# Antibody changes against a putative acetyltransferase

The target is a putative acetyltransferase, possibly one domain of it: MEVIHDKVNNRFVINIDGLDSFVEYSLNEKEMNLYHTYTPPQLRGKGLAEKVVLSAIEYAKENSLKVIPSCSYVAVFMQRHPEYSELLK

Starting antibody, heavy and light variable domains, each numbered sequentially from its first residue: VH: EVQLVESGGGLVQPGGSLRLSCSASGFNFSHDEMHWVRQVPGKGLVWISFTNPYEEEIAYADSVRGRFIISRDNAKNTLYLEMNNLRGEDTAVYYCARGPGSLDDWGQGTLVTVSS VL: DIQLTQSPDSLAVSLGERATINCKSSQSLLGNVLLAKFFNWYQQRPGQPPRLLIHWVSNRASGVPDRFSGSGFGTDFTLTITSLQAEDVAIYYCQQFLDLIFTFGQGTKLEIK

In silico complex, binder last:
Amino acid sequence: MEVIHDKVNNRFVINIDGLDSFVEYSLNEKEMNLYHTYTPPQLRGKGLAEKVVLSAIEYAKENSLKVIPSCSYVAVFMQRHPEYSELLK
Amino acid sequence: EVQLVESGGGLVQPGGSLRLSCSASGFNFSHDEMHWVRQVPGKGLVWISFTNPYEEEIAYADSVRGRFIISRDNAKNTLYLEMNNLRGEDTAVYYCARGPGSLDDWGQGTLVTVSS
Amino acid sequence: DIQLTQSPDSLAVSLGERATINCKSSQSLLGNVLLAKFFNWYQQRPGQPPRLLIHWVSNRASGVPDRFSGSGFGTDFTLTITSLQAEDVAIYYCQQFLDLIFTFGQGTKLEIK
Repeated sequence: MEVIHDKVNNRFVINIDGLDSFVEYSLNEKEMNLYHTYTPPQLRGKGLAEKVVLSAIEYAKENSLKVIPSCSYVAVFMQRHPEYSELLK
Repeated sequence: EVQLVESGGGLVQPGGSLRLSCSASGFNFSHDEMHWVRQVPGKGLVWISFTNPYEEEIAYADSVRGRFIISRDNAKNTLYLEMNNLRGEDTAVYYCARGPGSLDDWGQGTLVTVSS
Repeated sequence: DIQLTQSPDSLAVSLGERATINCKSSQSLLGNVLLAKFFNWYQQRPGQPPRLLIHWVSNRASGVPDRFSGSGFGTDFTLTITSLQAEDVAIYYCQQFLDLIFTFGQGTKLEIK
């Protein structure tokens, strides 16, 4: 299960059997705003949302971007992973 | 311009049911997280319930769990609160609000009165 | 459950003076900076719905005058209003978000002395 960074649609995505689990972002020169997460019901319980969000956060870290957690999943993820707290705007 | 307009409040007897609606405009409702918050007249704010855009993450305050059902219809830009087995302590103004982590926009509220 | 306790319950301040409202969390939000950032303040003027004033501990919401400021450390958070104006008469609420649960303080009523 490989996370793809879809720069055309501004999202990190895993596709399984034609179904997408993803996190969407908007970006400026210093900030990555993670504003929408979705995992289809058929794919729930497989840790896919965690994988796509983690990939987005690691990308932000590698590119010196601050993270704005504009959806509840990302907000709770950041609360549970204090090792990424320095990325918060 | 963001607008949230609650409706469906009124007088209901204890044990009764009521359904509140919140019509939304001026933002992408289908991508946003929505809440119900209530306020007993003259008292403080009490958070009631939350739903994400897909109803896959839903939370309730303990005081309403099992009696209230939050839902949404993204095609109609409408949030709902189904209230069952109403009690006197449920008398309040009910607000809908939007936002993750903070409540960025609020409606004007609708009054629910539970009384014999 | 997390409880937010505001102090004072009510406050009277002269026009042009400084008002300070405190909010204390029953659970430490410090342990990492992230947890502290999910802390907000709201204003409710008489007869109106609440309005977001401060989000992320210290960030003013759009359209909020810079006489409003927020700060916080550990379990202790503060809303400060400098140069108090007549339109600042309201009830102020702190609020915390943790694990999908939203908790409000009991409110602080601000009046003109």

The structures and binding effects below are plausible, but all are computed predictions, not measurements.

## Light-chain p.Phe97Gln

With light-chain p.Phe97Gln, the predicted hold of the binder on the target was essentially unchanged, so the template (the best design so far, here the starting antibody) stayed as it was. Phe97, in CDR-L3, packed against target Ala75, Val76 and Gln79 on a helix, and its backbone hydrogen-bonded to Gln79. Gln97 kept only the backbone bond. Glutamine is polar but still fairly long, which may be why the swap was tolerated.

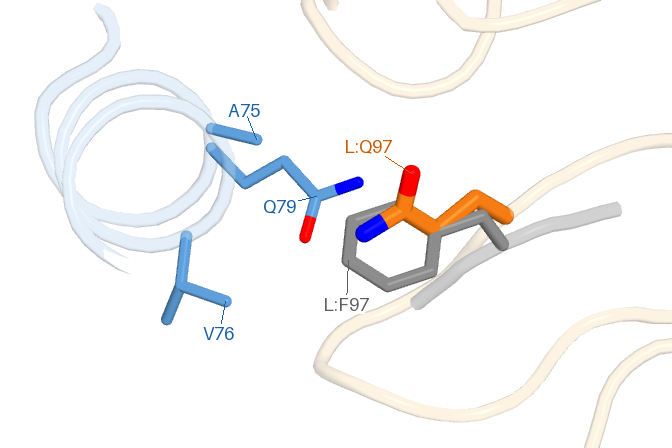
Light-chain p.Phe97Gln near target Ala75, Val76 and Gln79, with the old side chain in gray, the new one in orange and the target in blue. Each close-up shows one of several predicted models, with close polar atoms joined by dashes; some don't hold up in repeat predictions, and the text doesn't count them.

## Heavy-chain p.Glu56Asp / light-chain p.Phe38Gly/p.Phe97Asn

Predicted affinity after heavy-chain p.Glu56Asp with light-chain p.Phe38Gly/p.Phe97Asn stood far below that of the template, which was kept. Heavy-chain Glu56, in CDR-H2, formed a salt bridge with target Arg44. Light-chain Phe38, in CDR-L1, packed on target Pro69, Ala75 and Gln79, close to Phe97. The model could not place this mutant reliably, so its new contacts can't be read. Glycine has no side chain to replace phenylalanine's packing, a likely contributor, but the three changes can't be separated.

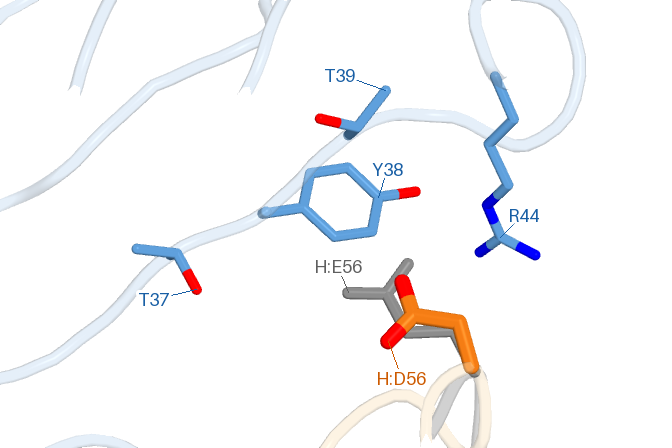
Heavy-chain p.Glu56Asp, laid onto the earlier design's pose, near target Thr37, Tyr38, Thr39 and Arg44.

## Light-chain p.Phe97Asn

Annotation for light-chain p.Phe97Asn: predicted affinity-reducing. The template stayed. This was the only change, so the loss belongs to it. Phe97 had packed on target Ala75, Val76 and Gln79 and made its backbone bond to Gln79; where Asn97 would sit was uncertain. Asparagine is shorter than the glutamine tolerated at the same position, so insufficient reach is a plausible reason.

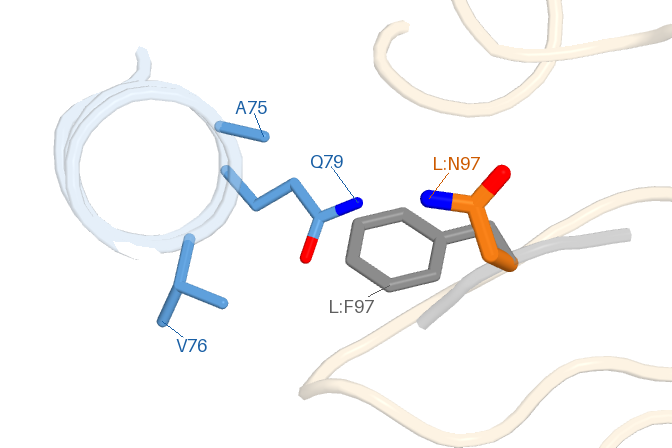
Light-chain p.Phe97Asn near target Ala75, Val76 and Gln79.

## Light-chain p.Val33Ile/p.Leu35Ile/p.Asp99Tyr

For light-chain p.Val33Ile/p.Leu35Ile/p.Asp99Tyr, predicted target affinity versus the template was similar, and the template was not replaced. Residue 33, in CDR-L1, had no steady target contact before or after. Ile35, also in CDR-L1, kept leucine's packing on target Gln79. In CDR-L3, Tyr99 gave up Asp99's salt bridge with target Arg80, kept the backbone hydrogen bond to Gln79 and packed on Gln79 as well. That added packing may have offset the lost charge pair, though the three effects were never isolated.

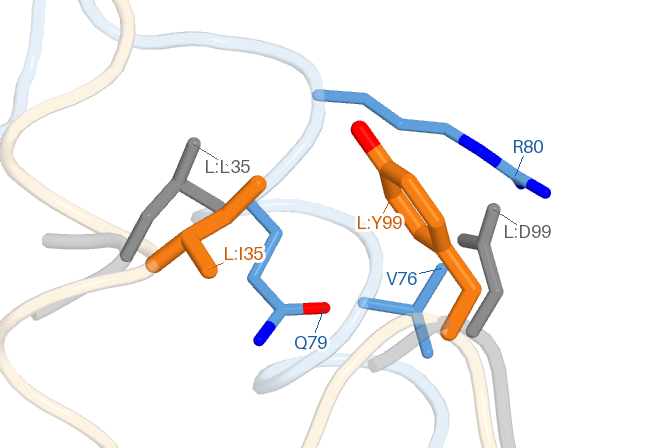
Light-chain p.Asp99Tyr and p.Leu35Ile near target Val76, Gln79 and Arg80.

## Heavy-chain p.Glu57Asp / light-chain p.Leu34Val/p.Phe97Asn

Given heavy-chain p.Glu57Asp with light-chain p.Leu34Val/p.Phe97Asn, the model would expect binding that is greatly diminished, so the template stood. Heavy-chain Glu57, in CDR-H2, had hydrogen-bonded to target Ser72. Light-chain Leu34, in CDR-L1, had packed on target Met78, Gln79, Ser85 and Leu88. No trustworthy arrangement emerged for the mutant. Since p.Phe97Asn alone was already predicted to weaken binding, it probably contributed; what the other two did remains open.

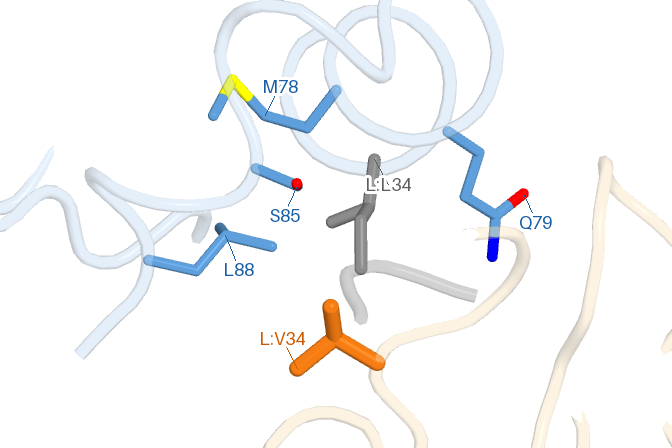
Light-chain p.Leu34Val near target Met78, Gln79, Ser85 and Leu88.

## Heavy-chain p.His31Asn/p.Phe50Ser / light-chain p.Leu35Ser

With heavy-chain p.His31Asn/p.Phe50Ser and light-chain p.Leu35Ser, the predicted hold of the binder on the target loosened, and the template was retained. Heavy-chain His31, in CDR-H1, had packed on target His36; Phe50, in CDR-H2, on Ser72; and light-chain Leu35 on Gln79. The mutant's contacts were too uncertain to interpret. All three replacements were smaller, so lost packing is a reasonable explanation for the set, but not for any one member.

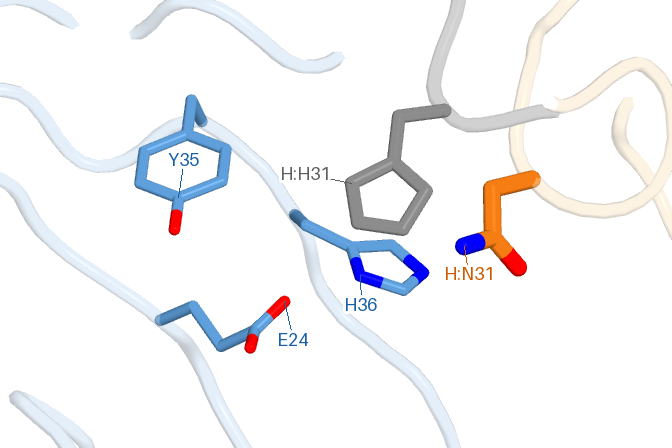
Heavy-chain p.His31Asn near target Glu24, Tyr35 and His36.

## Heavy-chain p.Phe50Tyr / light-chain p.Leu35His/p.Asp99Asn

Predicted affinity after heavy-chain p.Phe50Tyr with light-chain p.Leu35His/p.Asp99Asn stood below that of the template, which carried on. Tyrosine kept the aromatic ring that had packed on target Ser72, histidine put a polar ring where Leu35 had met Gln79, and asparagine removed the charge that had paired with target Arg80. That lost charge is not a convincing cause by itself, because p.Asp99Tyr lost it too, within a set that was predicted neutral. With no dependable pose, the cause stays open.

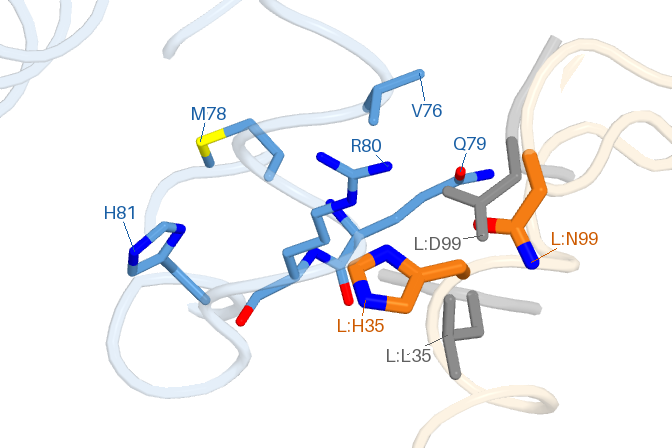
Light-chain p.Asp99Asn and p.Leu35His, laid onto the earlier design's pose, near target Val76, Met78, Gln79, Arg80 and His81.

## Light-chain p.Leu100Ala

Annotation for light-chain p.Leu100Ala: predicted affinity-reducing. The template was unchanged. Leu100, in CDR-L3, had packed on target Val76, a hydrophobic residue on the helix. The model was unsure how the mutant would sit, but this was a lone change, so the loss can be assigned to it. Alanine is much smaller than leucine and probably left too little surface to pack there.

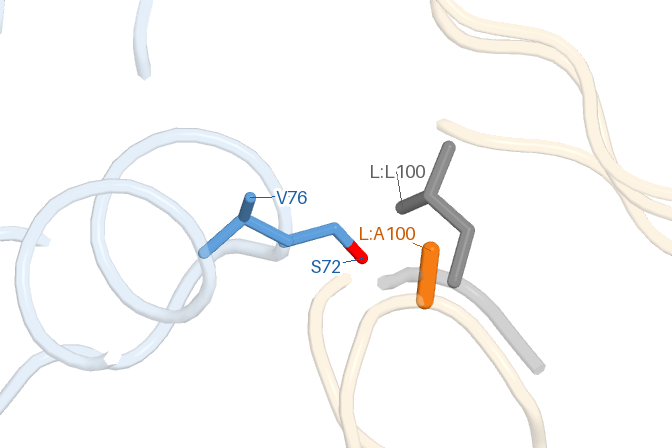
Light-chain p.Leu100Ala near target Ser72 and Val76.

## Heavy-chain p.Glu56Asp/p.Glu57Leu / light-chain p.Leu98Tyr

For heavy-chain p.Glu56Asp/p.Glu57Leu with light-chain p.Leu98Tyr, predicted target affinity versus the template was higher, and this mutant became the new template. Asp56 gave up the salt bridge with target Arg44, but packed on Tyr38 and hydrogen-bonded to the backbone of Thr39. Leu57 traded Glu57's hydrogen bond with target Ser72 for packing on Ser72 and Tyr73. Light-chain residue 98, in CDR-L3, only grazed Gln79 before and after. Nearby, heavy-chain His31 shifted from target His36 to Tyr35, Pro53 gained packing on His36, and Tyr54 lost its hydrogen bond to His36. Leucine's hydrophobic surface may suit Tyr73, but the gain belongs to the set.

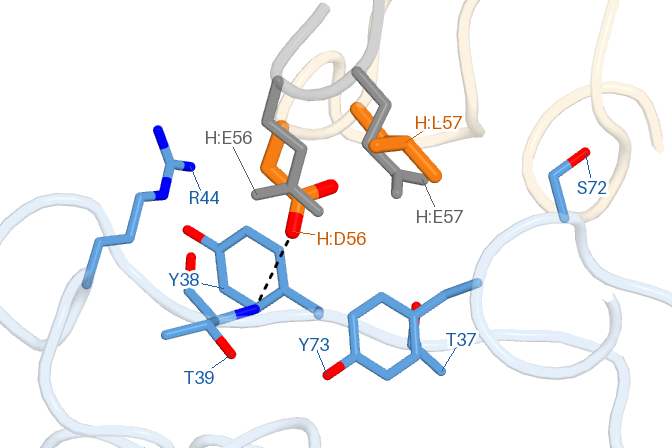
Heavy-chain p.Glu56Asp and p.Glu57Leu near target Thr37, Tyr38, Thr39, Arg44, Ser72 and Tyr73.

## Heavy-chain p.Glu33Thr

Given heavy-chain p.Glu33Thr, the model would expect binding that is greatly diminished, so the template held its place. Glu33, in CDR-H1, had packed on target Cys71 and Ser72 and hydrogen-bonded to both the backbone and the side chain of Ser72. Thr33 had no reliable placement. Threonine is shorter and uncharged, so it probably could not keep those bonds. As a single change, this ties the large loss to position 33.

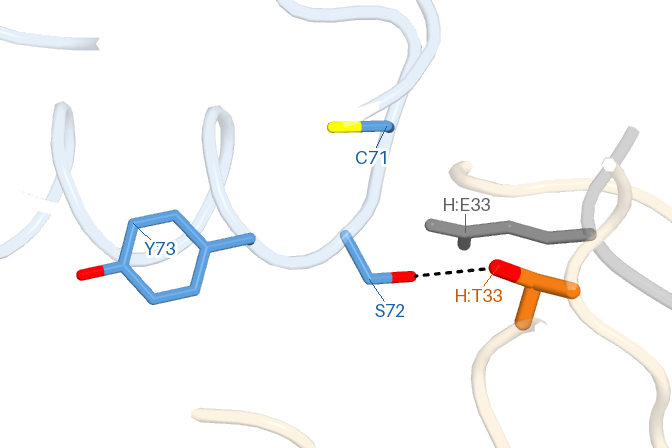
Heavy-chain p.Glu33Thr near target Cys71, Ser72 and Tyr73.

## Heavy-chain p.Phe50Gln / light-chain p.Phe97Ile/p.Leu100Gly

With heavy-chain p.Phe50Gln and light-chain p.Phe97Ile/p.Leu100Gly, the predicted hold of the binder on the target loosened severely, and the template was kept. Heavy-chain Phe50 had packed on target Ser72, light-chain Phe97 on Ser72, Ala75 and Val76, and Leu100 on Val76. None of the replacements could be placed with confidence. Glycine removes even more at position 100 than the alanine already predicted to weaken binding, so it likely contributed, but it was not tested alone.

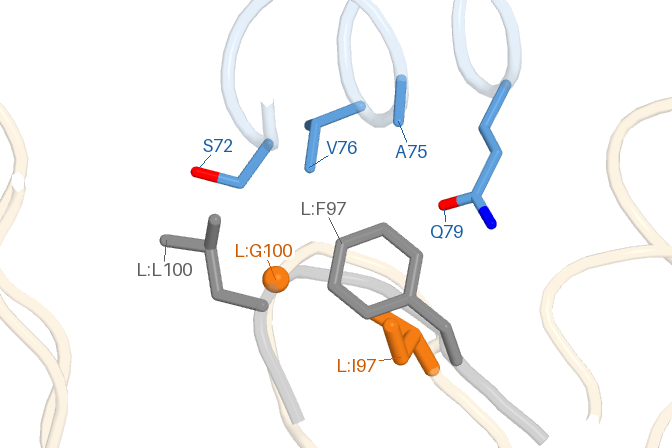
Light-chain p.Phe97Ile and p.Leu100Gly near target Ser72, Ala75, Val76 and Gln79.

## Heavy-chain p.Tyr54Phe/p.Asp56Ile / light-chain p.Phe97His

Predicted affinity after heavy-chain p.Tyr54Phe/p.Asp56Ile with light-chain p.Phe97His stood far below that of the template, which remained in use. In CDR-H2, Tyr54 had packed on target Phe22, His36 and Tyr38, while Asp56 had packed on Tyr38 and bonded to the backbone of Thr39. The mutant's own contacts were unclear. Isoleucine's side chain cannot hydrogen-bond, which may explain part of the loss; the shares of the other two are unknown.

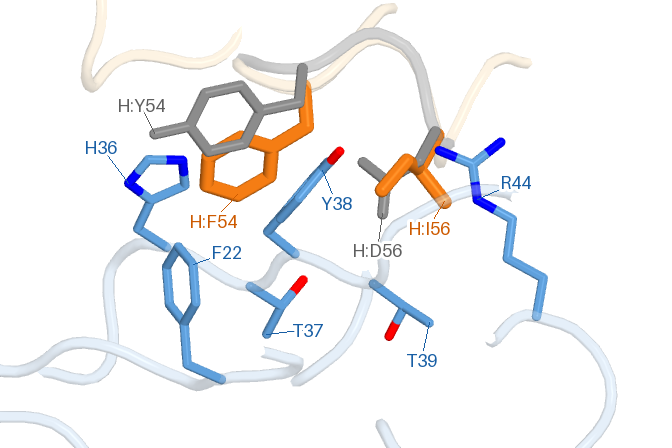
Heavy-chain p.Tyr54Phe and p.Asp56Ile, laid onto the earlier design's pose, near target Phe22, His36, Thr37, Tyr38, Thr39 and Arg44.

## Heavy-chain p.Tyr54Asn/p.Leu57Lys / light-chain p.Leu35Phe

Annotation for heavy-chain p.Tyr54Asn/p.Leu57Lys with light-chain p.Leu35Phe: predicted affinity-reducing. The template stayed. Tyr54 had packed on target Phe22, His36 and Tyr38, and Leu57 on Ser72 and Tyr73, while light-chain Leu35 made only slight contact with Gln79. The model did not settle on a pose. Lysine put a charge where a hydrophobic side chain had packed, one plausible problem among three untested individually.

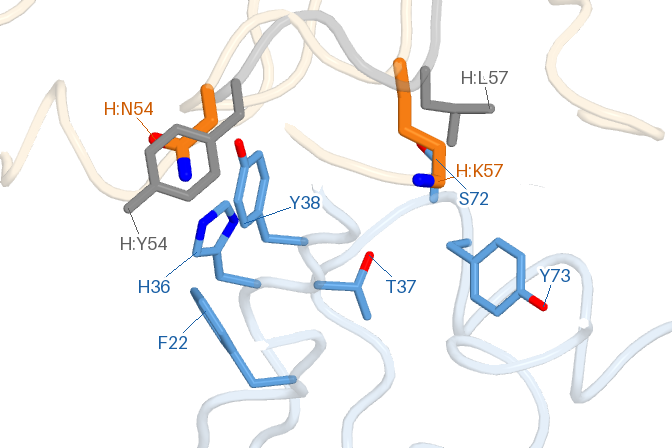
Heavy-chain p.Tyr54Asn and p.Leu57Lys near target Phe22, His36, Thr37, Tyr38, Ser72 and Tyr73.

## Heavy-chain p.Phe50Arg/p.Tyr54Leu/p.Asp56Glu

For heavy-chain p.Phe50Arg/p.Tyr54Leu/p.Asp56Glu, predicted target affinity versus the template was far lower, so the template was not replaced. All three sit in CDR-H2. Phe50 had packed on target Ser72, Tyr54 on Phe22, His36 and Tyr38, and Asp56 on Tyr38 with its bond to Thr39's backbone. Again, the new contacts could not be trusted. Two aromatic rings were lost at once, which may have mattered; the return to glutamate at 56 can't be judged separately.

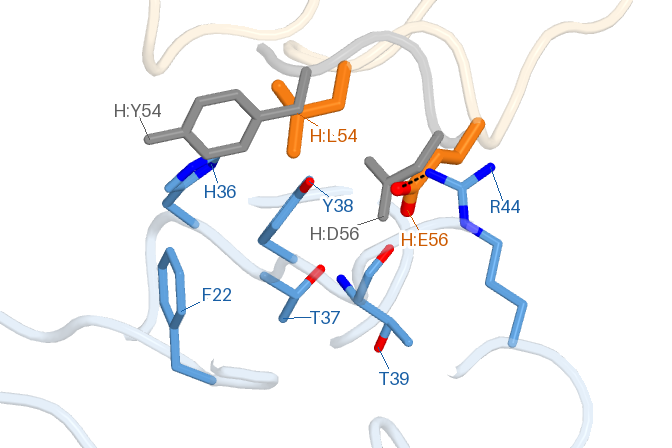
Heavy-chain p.Asp56Glu and p.Tyr54Leu near target Phe22, His36, Thr37, Tyr38, Thr39 and Arg44.

## Heavy-chain p.Glu33Ile/p.Leu57Arg / light-chain p.Leu35Phe

Given heavy-chain p.Glu33Ile/p.Leu57Arg with light-chain p.Leu35Phe, the model would expect binding that is greatly diminished, and the template carried forward. Glu33 had held target Ser72 through hydrogen bonds, Leu57 had packed on Ser72 and Tyr73, and light-chain Leu35 had brushed Gln79. The mutant's pose was unresolved. Isoleucine's side chain cannot hydrogen-bond, and p.Glu33Thr alone was already predicted to be very costly, so losing Glu33 probably accounts for part of this result.

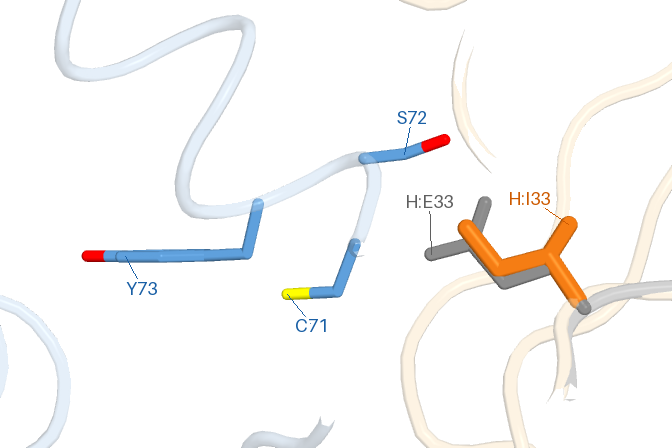
Heavy-chain p.Glu33Ile, laid onto the earlier design's pose, near target Cys71, Ser72 and Tyr73.

## Heavy-chain p.Gly101Thr

With heavy-chain p.Gly101Thr, the predicted hold of the binder on the target tightened greatly, and this mutant became the new template. Gly101, in CDR-H3, had no steady target contact, and Thr101 only skimmed Pro69, Ser72 and Ala75. Meanwhile, heavy-chain Pro53 lost its packing on target His36, light-chain Leu34 on Ser85 and light-chain Trp56 on Leu88. The contacts therefore don't explain the gain. Threonine is less flexible than glycine, so a steadier loop is possible, but that is a guess.

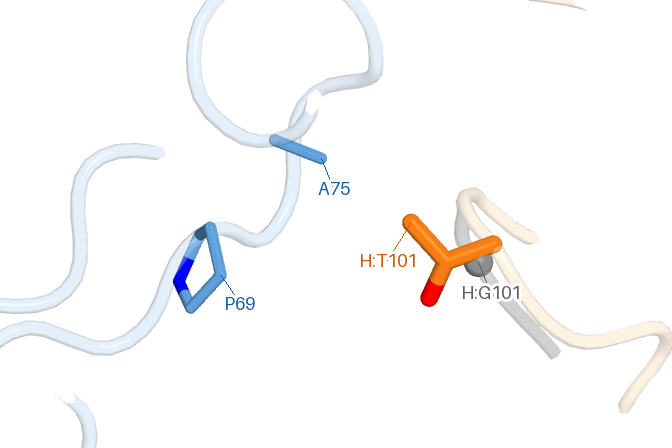
Heavy-chain p.Gly101Thr near target Pro69 and Ala75.

## Light-chain p.Leu34Val/p.Leu100Phe/p.Phe102Leu

Predicted affinity after light-chain p.Leu34Val/p.Leu100Phe/p.Phe102Leu stood above that of the template, so this mutant took over. Leu34 had packed only on target Gln79 in that template; Val34 packed on Met78, Gln79, Ser85 and Leu88. In CDR-L3, Phe100 extended Leu100's packing on Val76 to Ser72 and Tyr73, while residue 102 had no steady contact either way. Heavy-chain Leu57 lost its packing on Ser72. Phenylalanine's larger hydrophobic surface may have helped, but the gain is shared among three changes.

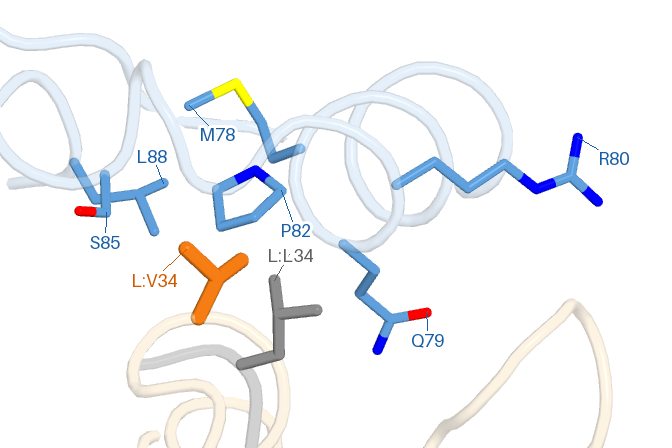
Light-chain p.Leu34Val near target Met78, Gln79, Arg80, Pro82, Ser85 and Leu88.

## The best design overall

The last mutant was the best overall, with predicted binding far better than the starting antibody's. It carried heavy-chain p.Glu56Asp/p.Glu57Leu/p.Gly101Thr and light-chain p.Leu34Val/p.Leu98Tyr/p.Leu100Phe/p.Phe102Leu.

Final antibody: VH: EVQLVESGGGLVQPGGSLRLSCSASGFNFSHDEMHWVRQVPGKGLVWISFTNPYEDLIAYADSVRGRFIISRDNAKNTLYLEMNNLRGEDTAVYYCARGPTSLDDWGQGTLVTVSS VL: DIQLTQSPDSLAVSLGERATINCKSSQSLLGNVVLAKFFNWYQQRPGQPPRLLIHWVSNRASGVPDRFSGSGFGTDFTLTITSLQAEDVAIYYCQQFYDFILTFGQGTKLEIK

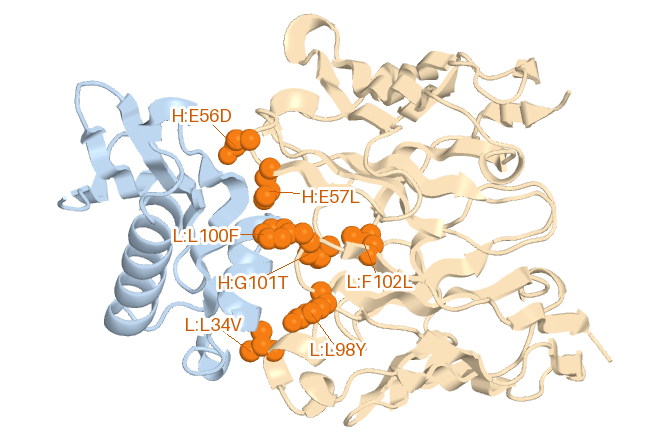
The whole final complex, with the target in pale blue, the binder in pale orange and the side chains that differ from the start as orange spheres.

## What this target wants from a binder

The predictions favor keeping heavy-chain Glu33, whose side chain can hydrogen-bond to target Ser72. Threonine alone was very costly there, and isoleucine appeared in another heavily weakened set.

Against the target helix around Ser72 to Gln79, they favor a large hydrophobic side chain at light-chain 100. Alanine alone weakened binding, glycine sat in a losing set and phenylalanine in a winning one. At light-chain 97, phenylalanine or glutamine looked acceptable in the starting antibody, while asparagine did not.

Support elsewhere is less certain, because changes came together. In heavy-chain CDR-H2, aspartate at 56 and leucine at 57 arrived in a winning set, and the sets that put lysine or arginine at 57 lost. Every set that altered Phe50 or Tyr54 also lost, so keeping both aromatics is the cautious choice. Light-chain 35 tolerated isoleucine within a neutral set, but serine, histidine and phenylalanine appeared only in losing ones. Light-chain Asp99 pairs with target Arg80, yet a set containing tyrosine there was neutral, so that salt bridge may be dispensable.

Threonine at heavy-chain 101 is strongly favored, although its contacts don't show why. The main things to avoid are shortening the side chains at heavy-chain 33 and light-chain 100, and placing asparagine at light-chain 97.